User: I'd like to go through a design swap by swap. The target is a PepSY domain-containing protein: MSYVDPDYKTKKAFKEAVTAGIEHRTYSYAGVFPTKQDGHDVIEGPHYPKAHAWYAEVEVSDGVVIKVVA
The starting binder is an antibody Fv, heavy and light chains: VH: EVQLQESGPSLVKPSQTLSLTCSVTGDSITSDSNNWIRKFPGNKLEYMGYINHKGDAHYNPSLESRISITRDTSKNQYYLQLNSVTTEDTATYFCARRSIEKNSSYWGQGTTLTVSS VL: QAVVTQESALTTSPGETVTLTCRSSTGAITTSHNVNWVQEKPDHLFTGLIGGTSNRLPGVPARFSGSLIGDKAALTITGAQTEDEAIYFCALTGSGSLVFGGGTKLTVL

Folding the sequences together gives this model.
């Protein structure tokens, strides 16, 4: 699982931002290794102040979310 | 080229506080999270925690009562403080970062810290 | 609390294909996980190999590949070389943390 920046409070806000064409790179806060560059990932949020209110399945290309699939 | 260098004492007495510095060159500590990892005798690795690009720290729950990670952006350094050490804290301590831009993982060379009377 | 398990040791020969595995105590490792691989050589020389389960990091030889095999993550070295003798750790990305496996000592004879 990965995060995105900005740290959206709701899945709806994240999905709307993706549809609006805002670029979202996938991110891990324990940043020792890069996240998935291509394929399926799961975005979780928010990270702060309270973790894990929502999850979204995405497709990633070159480290960027290109669509929300679920 | 991104480089990380750990520095600090090699020996600390039980009950004291260990303090280590990670010096970062070739990238800004404000570009991503800044991590501490330790390797125990017997080759076990433990992720200790991070301080993120905004200066917010997050810790391994097993250490949360004793650990502090801080930074100084003007020096491009971040720090580890571990309180109330015991001989079980004897390890080699590493700083580690990724570069988002370079899609890479960077580790320091490690600094060995012994906790002994 | 996840425990990440790896083979403690494997032996291979130059030119052979060897697969190292990584298993989680909490269940199957799936595409919802990010699995990372790092190589350790003497003295404490850590080199990142794989991020995001299958993404070979820049400068890592093409003989290294990461994948999922059944319920495990795997690092495959296709055509092992003598310089691949090292300790290999997998790490699972958690919420704000990494969980390292116990490491596999690979001997190339």
């Amino acid at each position: 699982m990965s995060y995105v920046d900005p740290d959206y409070k709701t899945k709806k806000a994240f999905k709307e931002a993706v549809t609006a064409g805002i670029e979202h790179r996938t991110y891990s806060y324990a940043g020792v290794f890069p996240t998935k560059q291509d394929g399926h990932d799961v975005i979780e949020g928010p990270h702060y102040p309270k973790a894990h209110a929502w999850y979204a399945e995405v497709e990633v290309s070159d480290g960027v979310v290109i669509k929300v699939v679920a | 080229e991104v480089q990380l260098q750990e520095s600090g004492p090699s020996l600390v007495k039980p009950s004291q506080t260990l303090s280590l510095t990670c010096s970062v060159t070739g990238d800004s500590i404000t570009s991503d999270s800044n991590n501490w990892i330790r390797k125990f005798p017997g080759n076990k690795l433990e992720y200790m925690g991070y301080i993120n690009h905004k200066g917010d720290a997050h810790y391994n729950p097993s250490l949360e009562s004793r650990i502090s990670i801080t930074r100084d952006t003007s020096k491009n350094q971040y720090y580890l403080q571990l309180n109330s050490v015991t001989t079980e804290d004897t390890a080699t301590y590493f700083c580690a970062r990724r570069s988002i831009e370079k899609n890479s993982s960077y580790w320091g060379q490690g600094t060995t810290l012994t906790v002994s009377s | 609390q996840a425990v990440v398990t790896q083979e403690s040791a494997l032996t291979t020969s130059p030119g052979e294909t060897v697969t190292l595995t990584c298993r989680s105590s909490t269940g199957a490792i799936t595409t919802s996980h990010n699995v990372n691989w790092v190589q350790e050589k003497p003295d404490h020389l850590f080199t990142g190999l794989i991020g995001g389960t299958s993404n070979r990091l820049p400068g890592v030889p093409a003989r290294f590949s990461g994948s999922l095999i059944g319920d495990k993550a795997a690092l495959t070295i296709t055509g092992a070389q003598t310089e691949d003798e090292a300790i290999y750790f997998c790490a699972l990305t958690g919420s704000g943390s990494l969980v390292f496996g116990g490491g596999t000592k690979l001997t190339v004879l």
How does it sit on the target?

Advisor: It grips a loop running roughly from Y27 to Q37. I'll prefix binder residues H: or L:, number each chain sequentially, and leave target residues bare. In CDR-H3, H:R98 bonds to S28, pairs backbone to backbone with G31 and packs on V32 and F33. H:N35 bonds to the backbone of G31, and H:Y50 packs on Y29 and A30. From the light chain, L:L98 packs on V32 and F33, while CDR-L1 reaches M1, S2, K36 and H40. Every structure and every verdict on binding here is computed; nothing has been measured.

User: Round one pairs H:D32F in CDR-H1 with L:S95I in CDR-L3. Neither old residue has a steady target contact. True or false: the pair makes a weaker binder?

Advisor: True, it's predicted to be much weaker, so the template stays. The model can't settle on a way for this variant to bind, so there are no new contacts to read. Both swaps trade a small or charged polar residue for a greasy one, which may be the trouble, but the round can't say which matters.

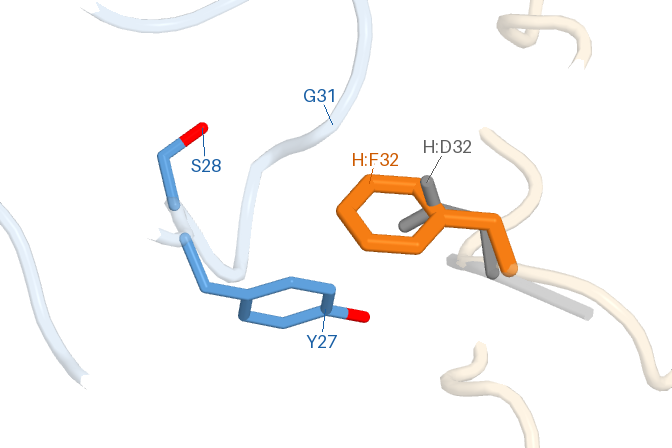
H:D32F laid onto the earlier pose, with the old side chain gray, the new one orange and target residues Y27, S28 and G31 blue. Dashes in these pictures mark polar contacts in a single prediction; the text follows the consensus of the predictions, so the two can differ.

User: Next, H:S104F in CDR-H3 with L:G52Y in CDR-L2. H:S104 only grazes P34; L:G52 pairs backbone to backbone with P34. Does this compromise binding relative to the template?

Advisor: Yes, the prediction is that it compromises it badly, and the template is kept. Again no reliable pose emerges. Two bulky aromatics replace two very small residues near P34, so crowding is a fair guess, though the blame can't be divided.

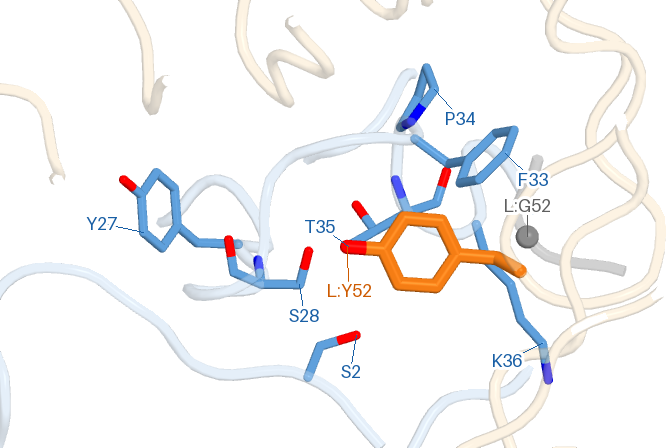
L:G52Y laid onto the earlier pose, near target residues S2, Y27, S28, F33, P34, T35 and K36.

User: Now H:D32M, together with L:L98V in CDR-L3. H:D32 still has no steady contact, but L:L98 packs on V32 and F33. Does that compromise recognition of the target?

Advisor: Yes, recognition is predicted to suffer severely, and the template doesn't change. The modelled pose is too uncertain to interpret. Valine is smaller than leucine and may fill the space by V32 and F33 less well, but H:D32M came along too, so neither swap can be singled out.

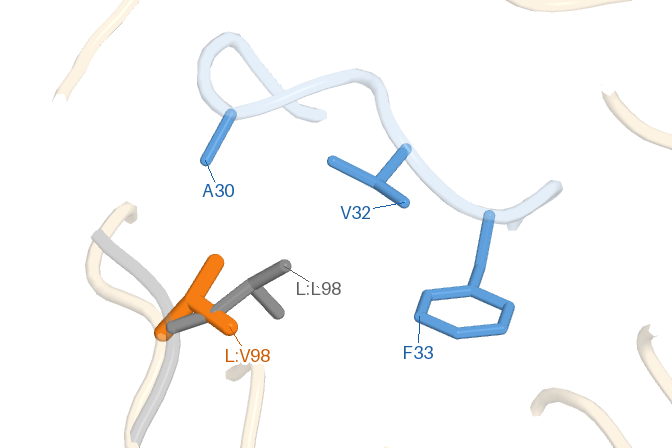
L:L98V laid onto the earlier pose, near target residues A30, V32 and F33.

User: H:S104R is on its own this time, replacing the serine that brushes P34. What does it do to the binder's affinity?

Advisor: Lowers it, and by a lot, according to the predictions. We keep the template. The complex can't be placed with confidence, so the cause stays open; a long, charged side chain where a tiny one sat is the likeliest problem.

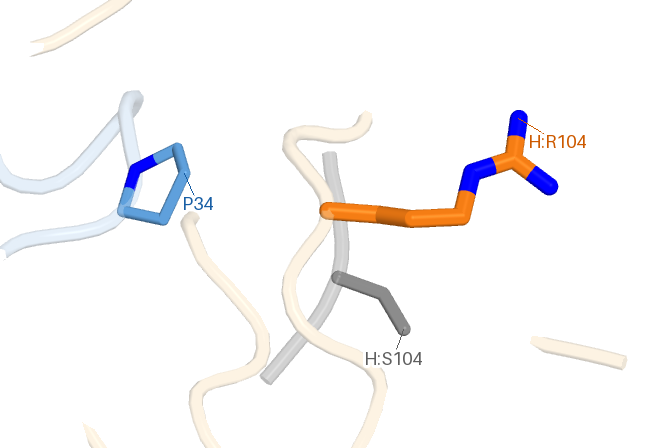
H:S104R in CDR-H3, near target residue P34.

User: H:N52S, in CDR-H2. The asparagine makes only slight contact with Y29. I'm worried this might wreck binding. Should I be?

Advisor: No, it's expected to improve binding, and H:N52S joins the template. The serine itself has no steady contact. What appears instead is H:N35 packing on G31. Perhaps a smaller residue lets the neighbourhood settle better, but the contacts don't prove that.

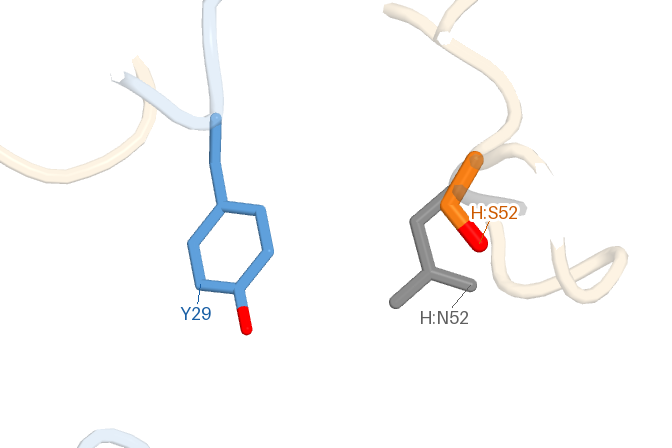
H:N52S in CDR-H2, near target residue Y29.

User: Then H:S33N in CDR-H1 with L:N36W in CDR-L1. H:S33 lightly touches Y29 and G31; L:N36 packs on F33. Would you expect the pair to destabilise the complex?

Advisor: Yes, the complex is likely destabilised, strongly so, and the template stands. L:W36 packs on both S28 and F33 and L:L98 gains A30, yet the pose shifts. H:R98 loses its bonds to S28, and L:T31 loses its backbone bond to K36. The bulk of tryptophan may force that shift, though H:S33N could contribute.

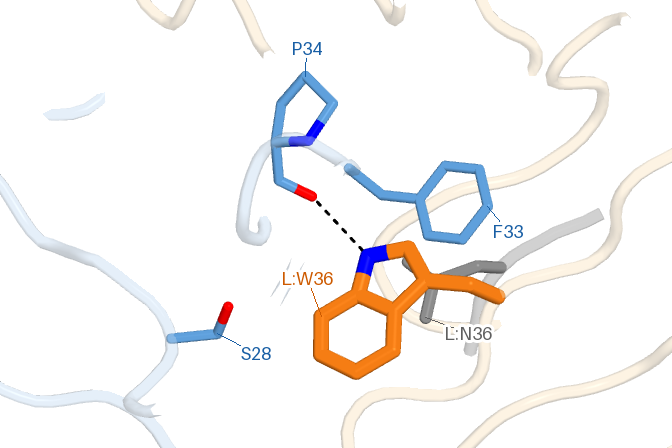
L:N36W in CDR-L1, near target residues S28, F33 and P34.

User: H:Y50M, in CDR-H2, where the tyrosine packs on Y29. True or false: it makes the binder weaker?

Advisor: True, it's predicted to be weaker, so H:Y50 remains. Methionine still packs on Y29, and H:K54 even gains a salt bridge with D5. Against that, H:N35 stops packing on G31 and L:T31 lets go of H40. Losing an aromatic ring against Y29 probably costs something as well.

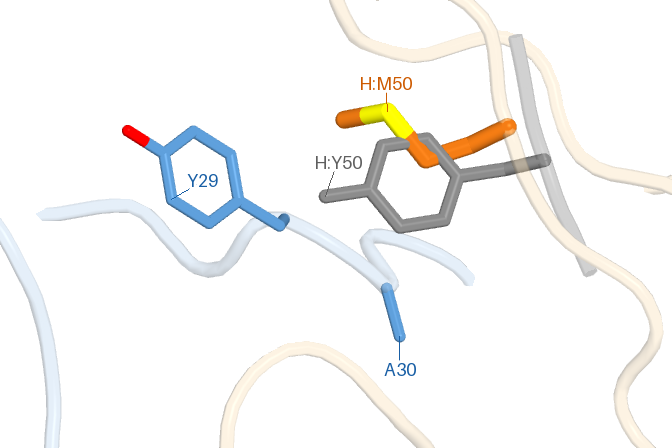
H:Y50M in CDR-H2, near target residues Y29 and A30.

User: H:S105E in CDR-H3 goes with L:T31L in CDR-L1. H:S105 bonds to the backbone of V32 and packs on F33. L:T31 bonds to K36 and H40 and packs on H40. Does this compromise binding relative to the template?

Advisor: Yes, heavily, by the model's reckoning, and the template carries on. No trustworthy pose comes back. One swap puts a larger, charged residue beside V32 and F33; the other removes a hydroxyl beside H40. Either could hurt, and nothing here separates them.

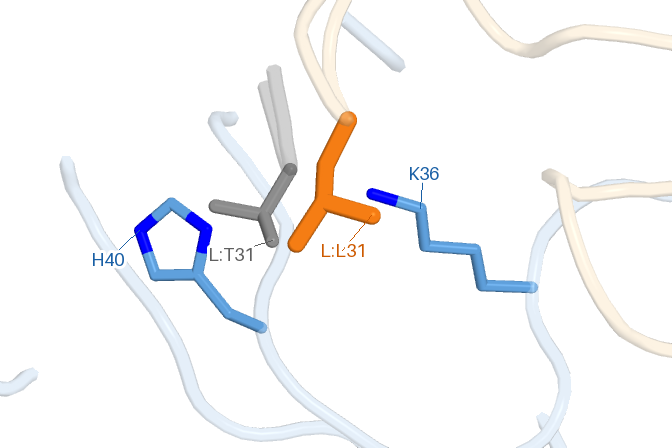
L:T31L laid onto the earlier pose, near target residues K36 and H40.

User: H:S99Y in CDR-H3, with L:G52W in CDR-L2. H:S99 skims P34, and L:G52 pairs with the backbone of P34. Does the pair compromise recognition?

Advisor: Yes, recognition is predicted to be far poorer, so neither swap is kept. L:W52 packs on M1, K36 and D41, H:Y99 finds nothing steady, and the pose shifts. H:H53 and H:K54 pick up D5, but H:I37 and H:A96 come off V32. The added bulk seems to buy new contacts at the expense of the core ones.

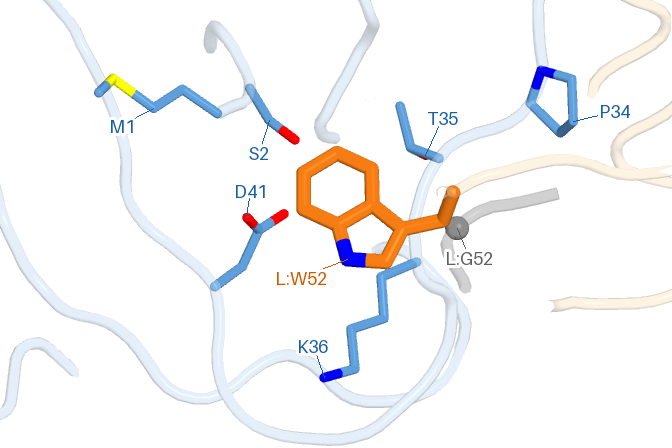
L:G52W in CDR-L2, near target residues M1, S2, P34, T35, K36 and D41.

User: H:N35R, in CDR-H1. That asparagine bonds to the backbone of G31 and packs on G31 and V32. What does the swap do to affinity?

Advisor: Lowers it sharply, as predicted, and the template keeps H:N35. The model offers no dependable pose. Arginine is much larger and carries a charge, which likely suits this close contact with G31 and V32 poorly.

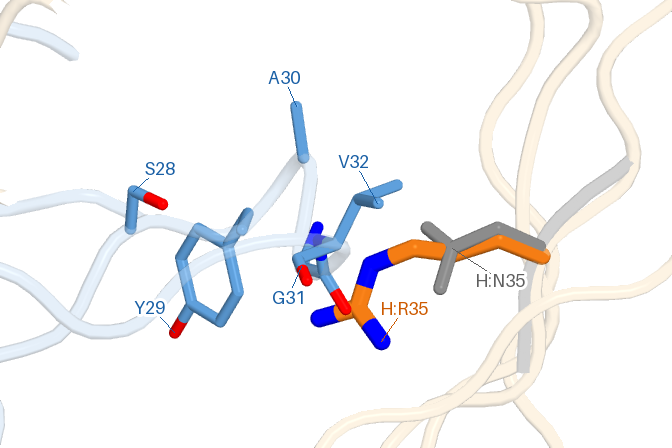
H:N35R laid onto the earlier pose, near target residues S28, Y29, A30, G31 and V32.

User: H:N103L, in CDR-H3, where the asparagine packs on P34 and Q37. I'm worried it might wreck binding. Should I be?

Advisor: Yes, binding is predicted to worsen greatly, and the asparagine stays. The binder lands in a different pose, with H:L103 just grazing Y29. The two side chains are similar in size, so lost polarity is the likelier reason.

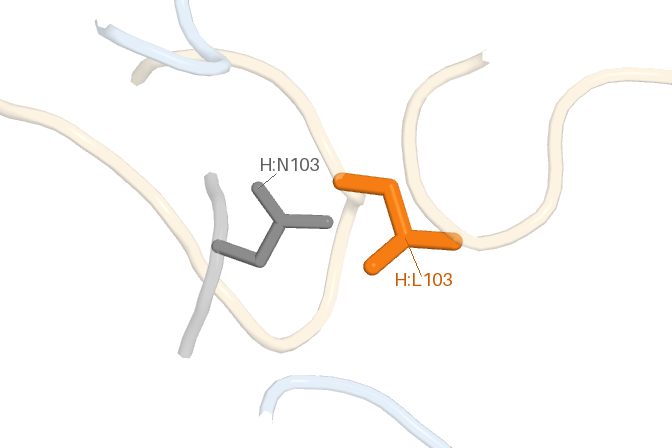
H:N103L, with the old binder laid onto the new pose and no target residue close enough to be drawn.

User: What about H:N103R at the same spot? It keeps a polar group. Would you expect it to destabilise the complex?

Advisor: Yes, the complex is likely destabilised, again by a wide margin, and the template is unchanged. This time no pose is convincing. Polarity alone evidently isn't enough in the model; arginine's size, or its positive charge in a region that already holds K36, may count against it.

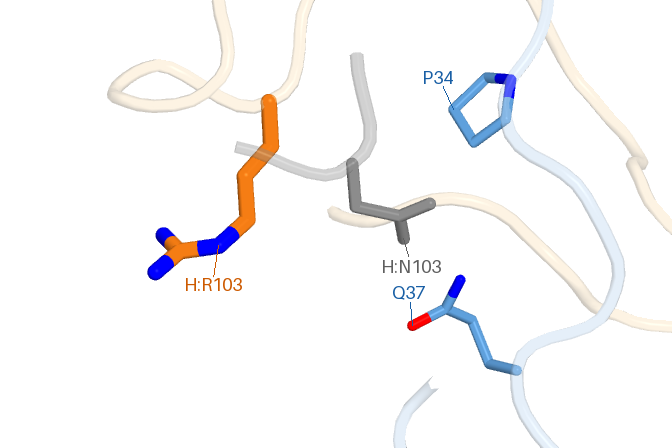
H:N103R laid onto the earlier pose, near target residues P34 and Q37.

User: H:S33V, by itself. The serine has light contact with Y29 and G31. True or false: the binder gets weaker?

Advisor: True, weaker by prediction, so H:S33 stays. Valine packs on G31, and H:N35 now bonds to the backbone of A30. But H:R98 loses both bonds to S28. Valine has no hydroxyl to offer this polar stretch of backbone, which may be part of the cost.

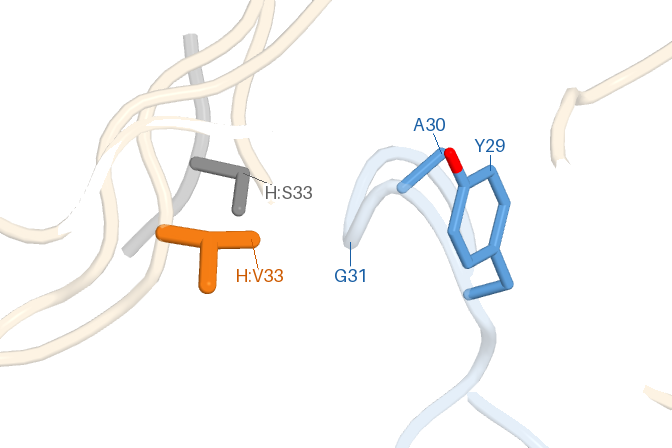
H:S33V in CDR-H1, near target residues Y29, A30 and G31.

User: H:R98D changes the busiest CDR-H3 residue, which bonds to S28, pairs with G31 and packs on G31, V32 and F33. Does it compromise binding relative to the template?

Advisor: Yes, it's expected to, and the arginine is retained. The backbone pairing with G31 and the packing survive, but the bonds to S28 vanish, as does H:N35's packing on G31. Aspartate is shorter and oppositely charged, so it probably can't replace arginine's hold on S28.

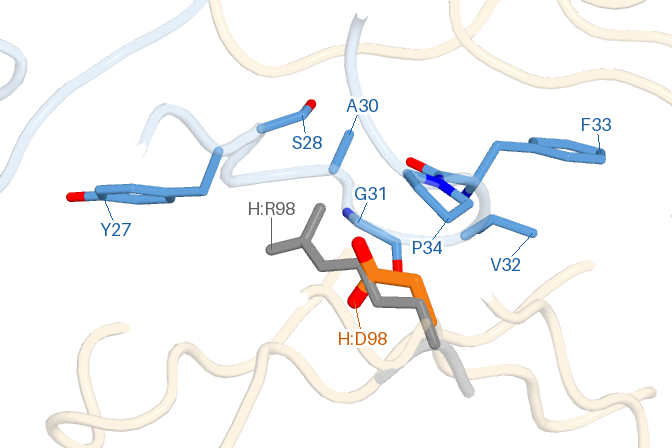
H:R98D in CDR-H3, near target residues Y27, S28, A30, G31, V32, F33 and P34.

User: H:S52G in CDR-H2 with L:G96H in CDR-L3. H:S52 has no steady contact, and L:G96 barely meets A30. Does this compromise recognition?

Advisor: No, recognition is predicted to improve, and both swaps enter the template. H:G52 still touches nothing steadily, while L:H96 comes lightly near Y3, Y29 and H47. An aromatic, polar side chain could suit those neighbours, but the pair was only tried together.

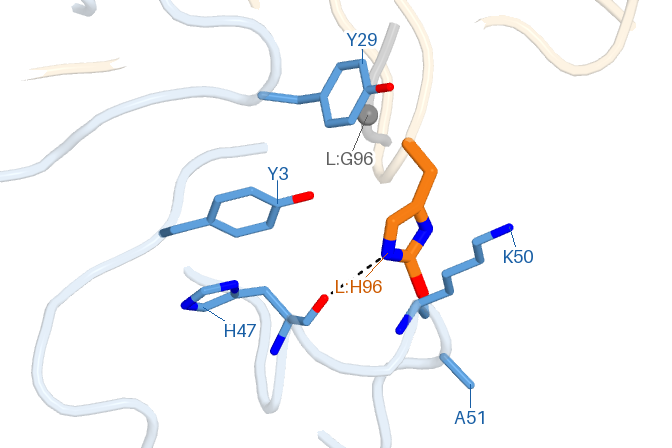
L:G96H in CDR-L3, near target residues Y3, Y29, H47, K50 and A51.

User: L:I29M, in CDR-L1, where the isoleucine has no steady contact. What does it do to affinity?

Advisor: Raises it, the predictions say, and the swap is carried forward. Methionine doesn't touch the target steadily either. Elsewhere, H:D32 now bonds to Y27, L:N34 to D41 and L:H96 to H47, while H:R98 stops packing on V32. Any benefit looks indirect, and the contacts don't show how it arises.

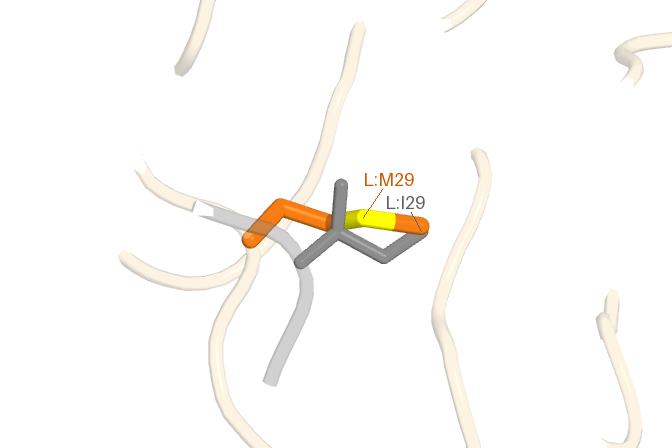
L:I29M in CDR-L1, with no target residue close enough to be drawn.

User: So which design comes out on top?

Advisor: The current template: the start plus H:N52G (reached through serine), L:G96H and L:I29M. It's predicted to be far better than the start, with a confident modelled interface: VH: EVQLQESGPSLVKPSQTLSLTCSVTGDSITSDSNNWIRKFPGNKLEYMGYIGHKGDAHYNPSLESRISITRDTSKNQYYLQLNSVTTEDTATYFCARRSIEKNSSYWGQGTTLTVSS VL: QAVVTQESALTTSPGETVTLTCRSSTGAMTTSHNVNWVQEKPDHLFTGLIGGTSNRLPGVPARFSGSLIGDKAALTITGAQTEDEAIYFCALTGSHSLVFGGGTKLTVL

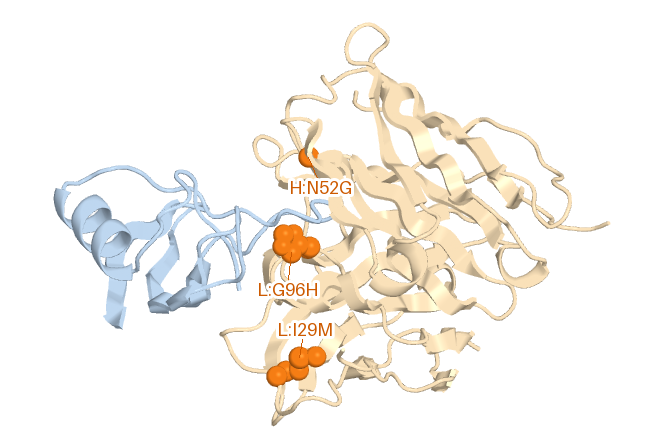
The whole final complex, target pale blue and binder pale orange, with the side chains that differ from the start as orange spheres.

User: What does this target want from a binder, then?

Advisor: The predictions favor a snug, mostly polar fit around the Y27–Q37 loop, with greasy contacts kept to V32, F33 and P34. Keep H:N35 and H:N103 as asparagine: arginine fails at both, and leucine at the second. Keep H:R98 for S28, an aromatic at H:Y50 for Y29, and a small hydroxyl at H:S33.

Small residues also look best at H:S104, where arginine alone does badly, and probably at L:G52, where both aromatics came with partners. Greasy swaps at H:D32 fared poorly, though never alone; the aspartate ends up bonding to Y27. Leaving L:L98 and L:T31 intact seems prudent, with the same caveat.

At the edges there's more freedom. Trimming H:N52 to serine helps, and histidine at L:G96 may add a polar contact with H47. Above all, avoid bulk or charge pushed into the tight middle: new contacts don't make up for a displaced pose.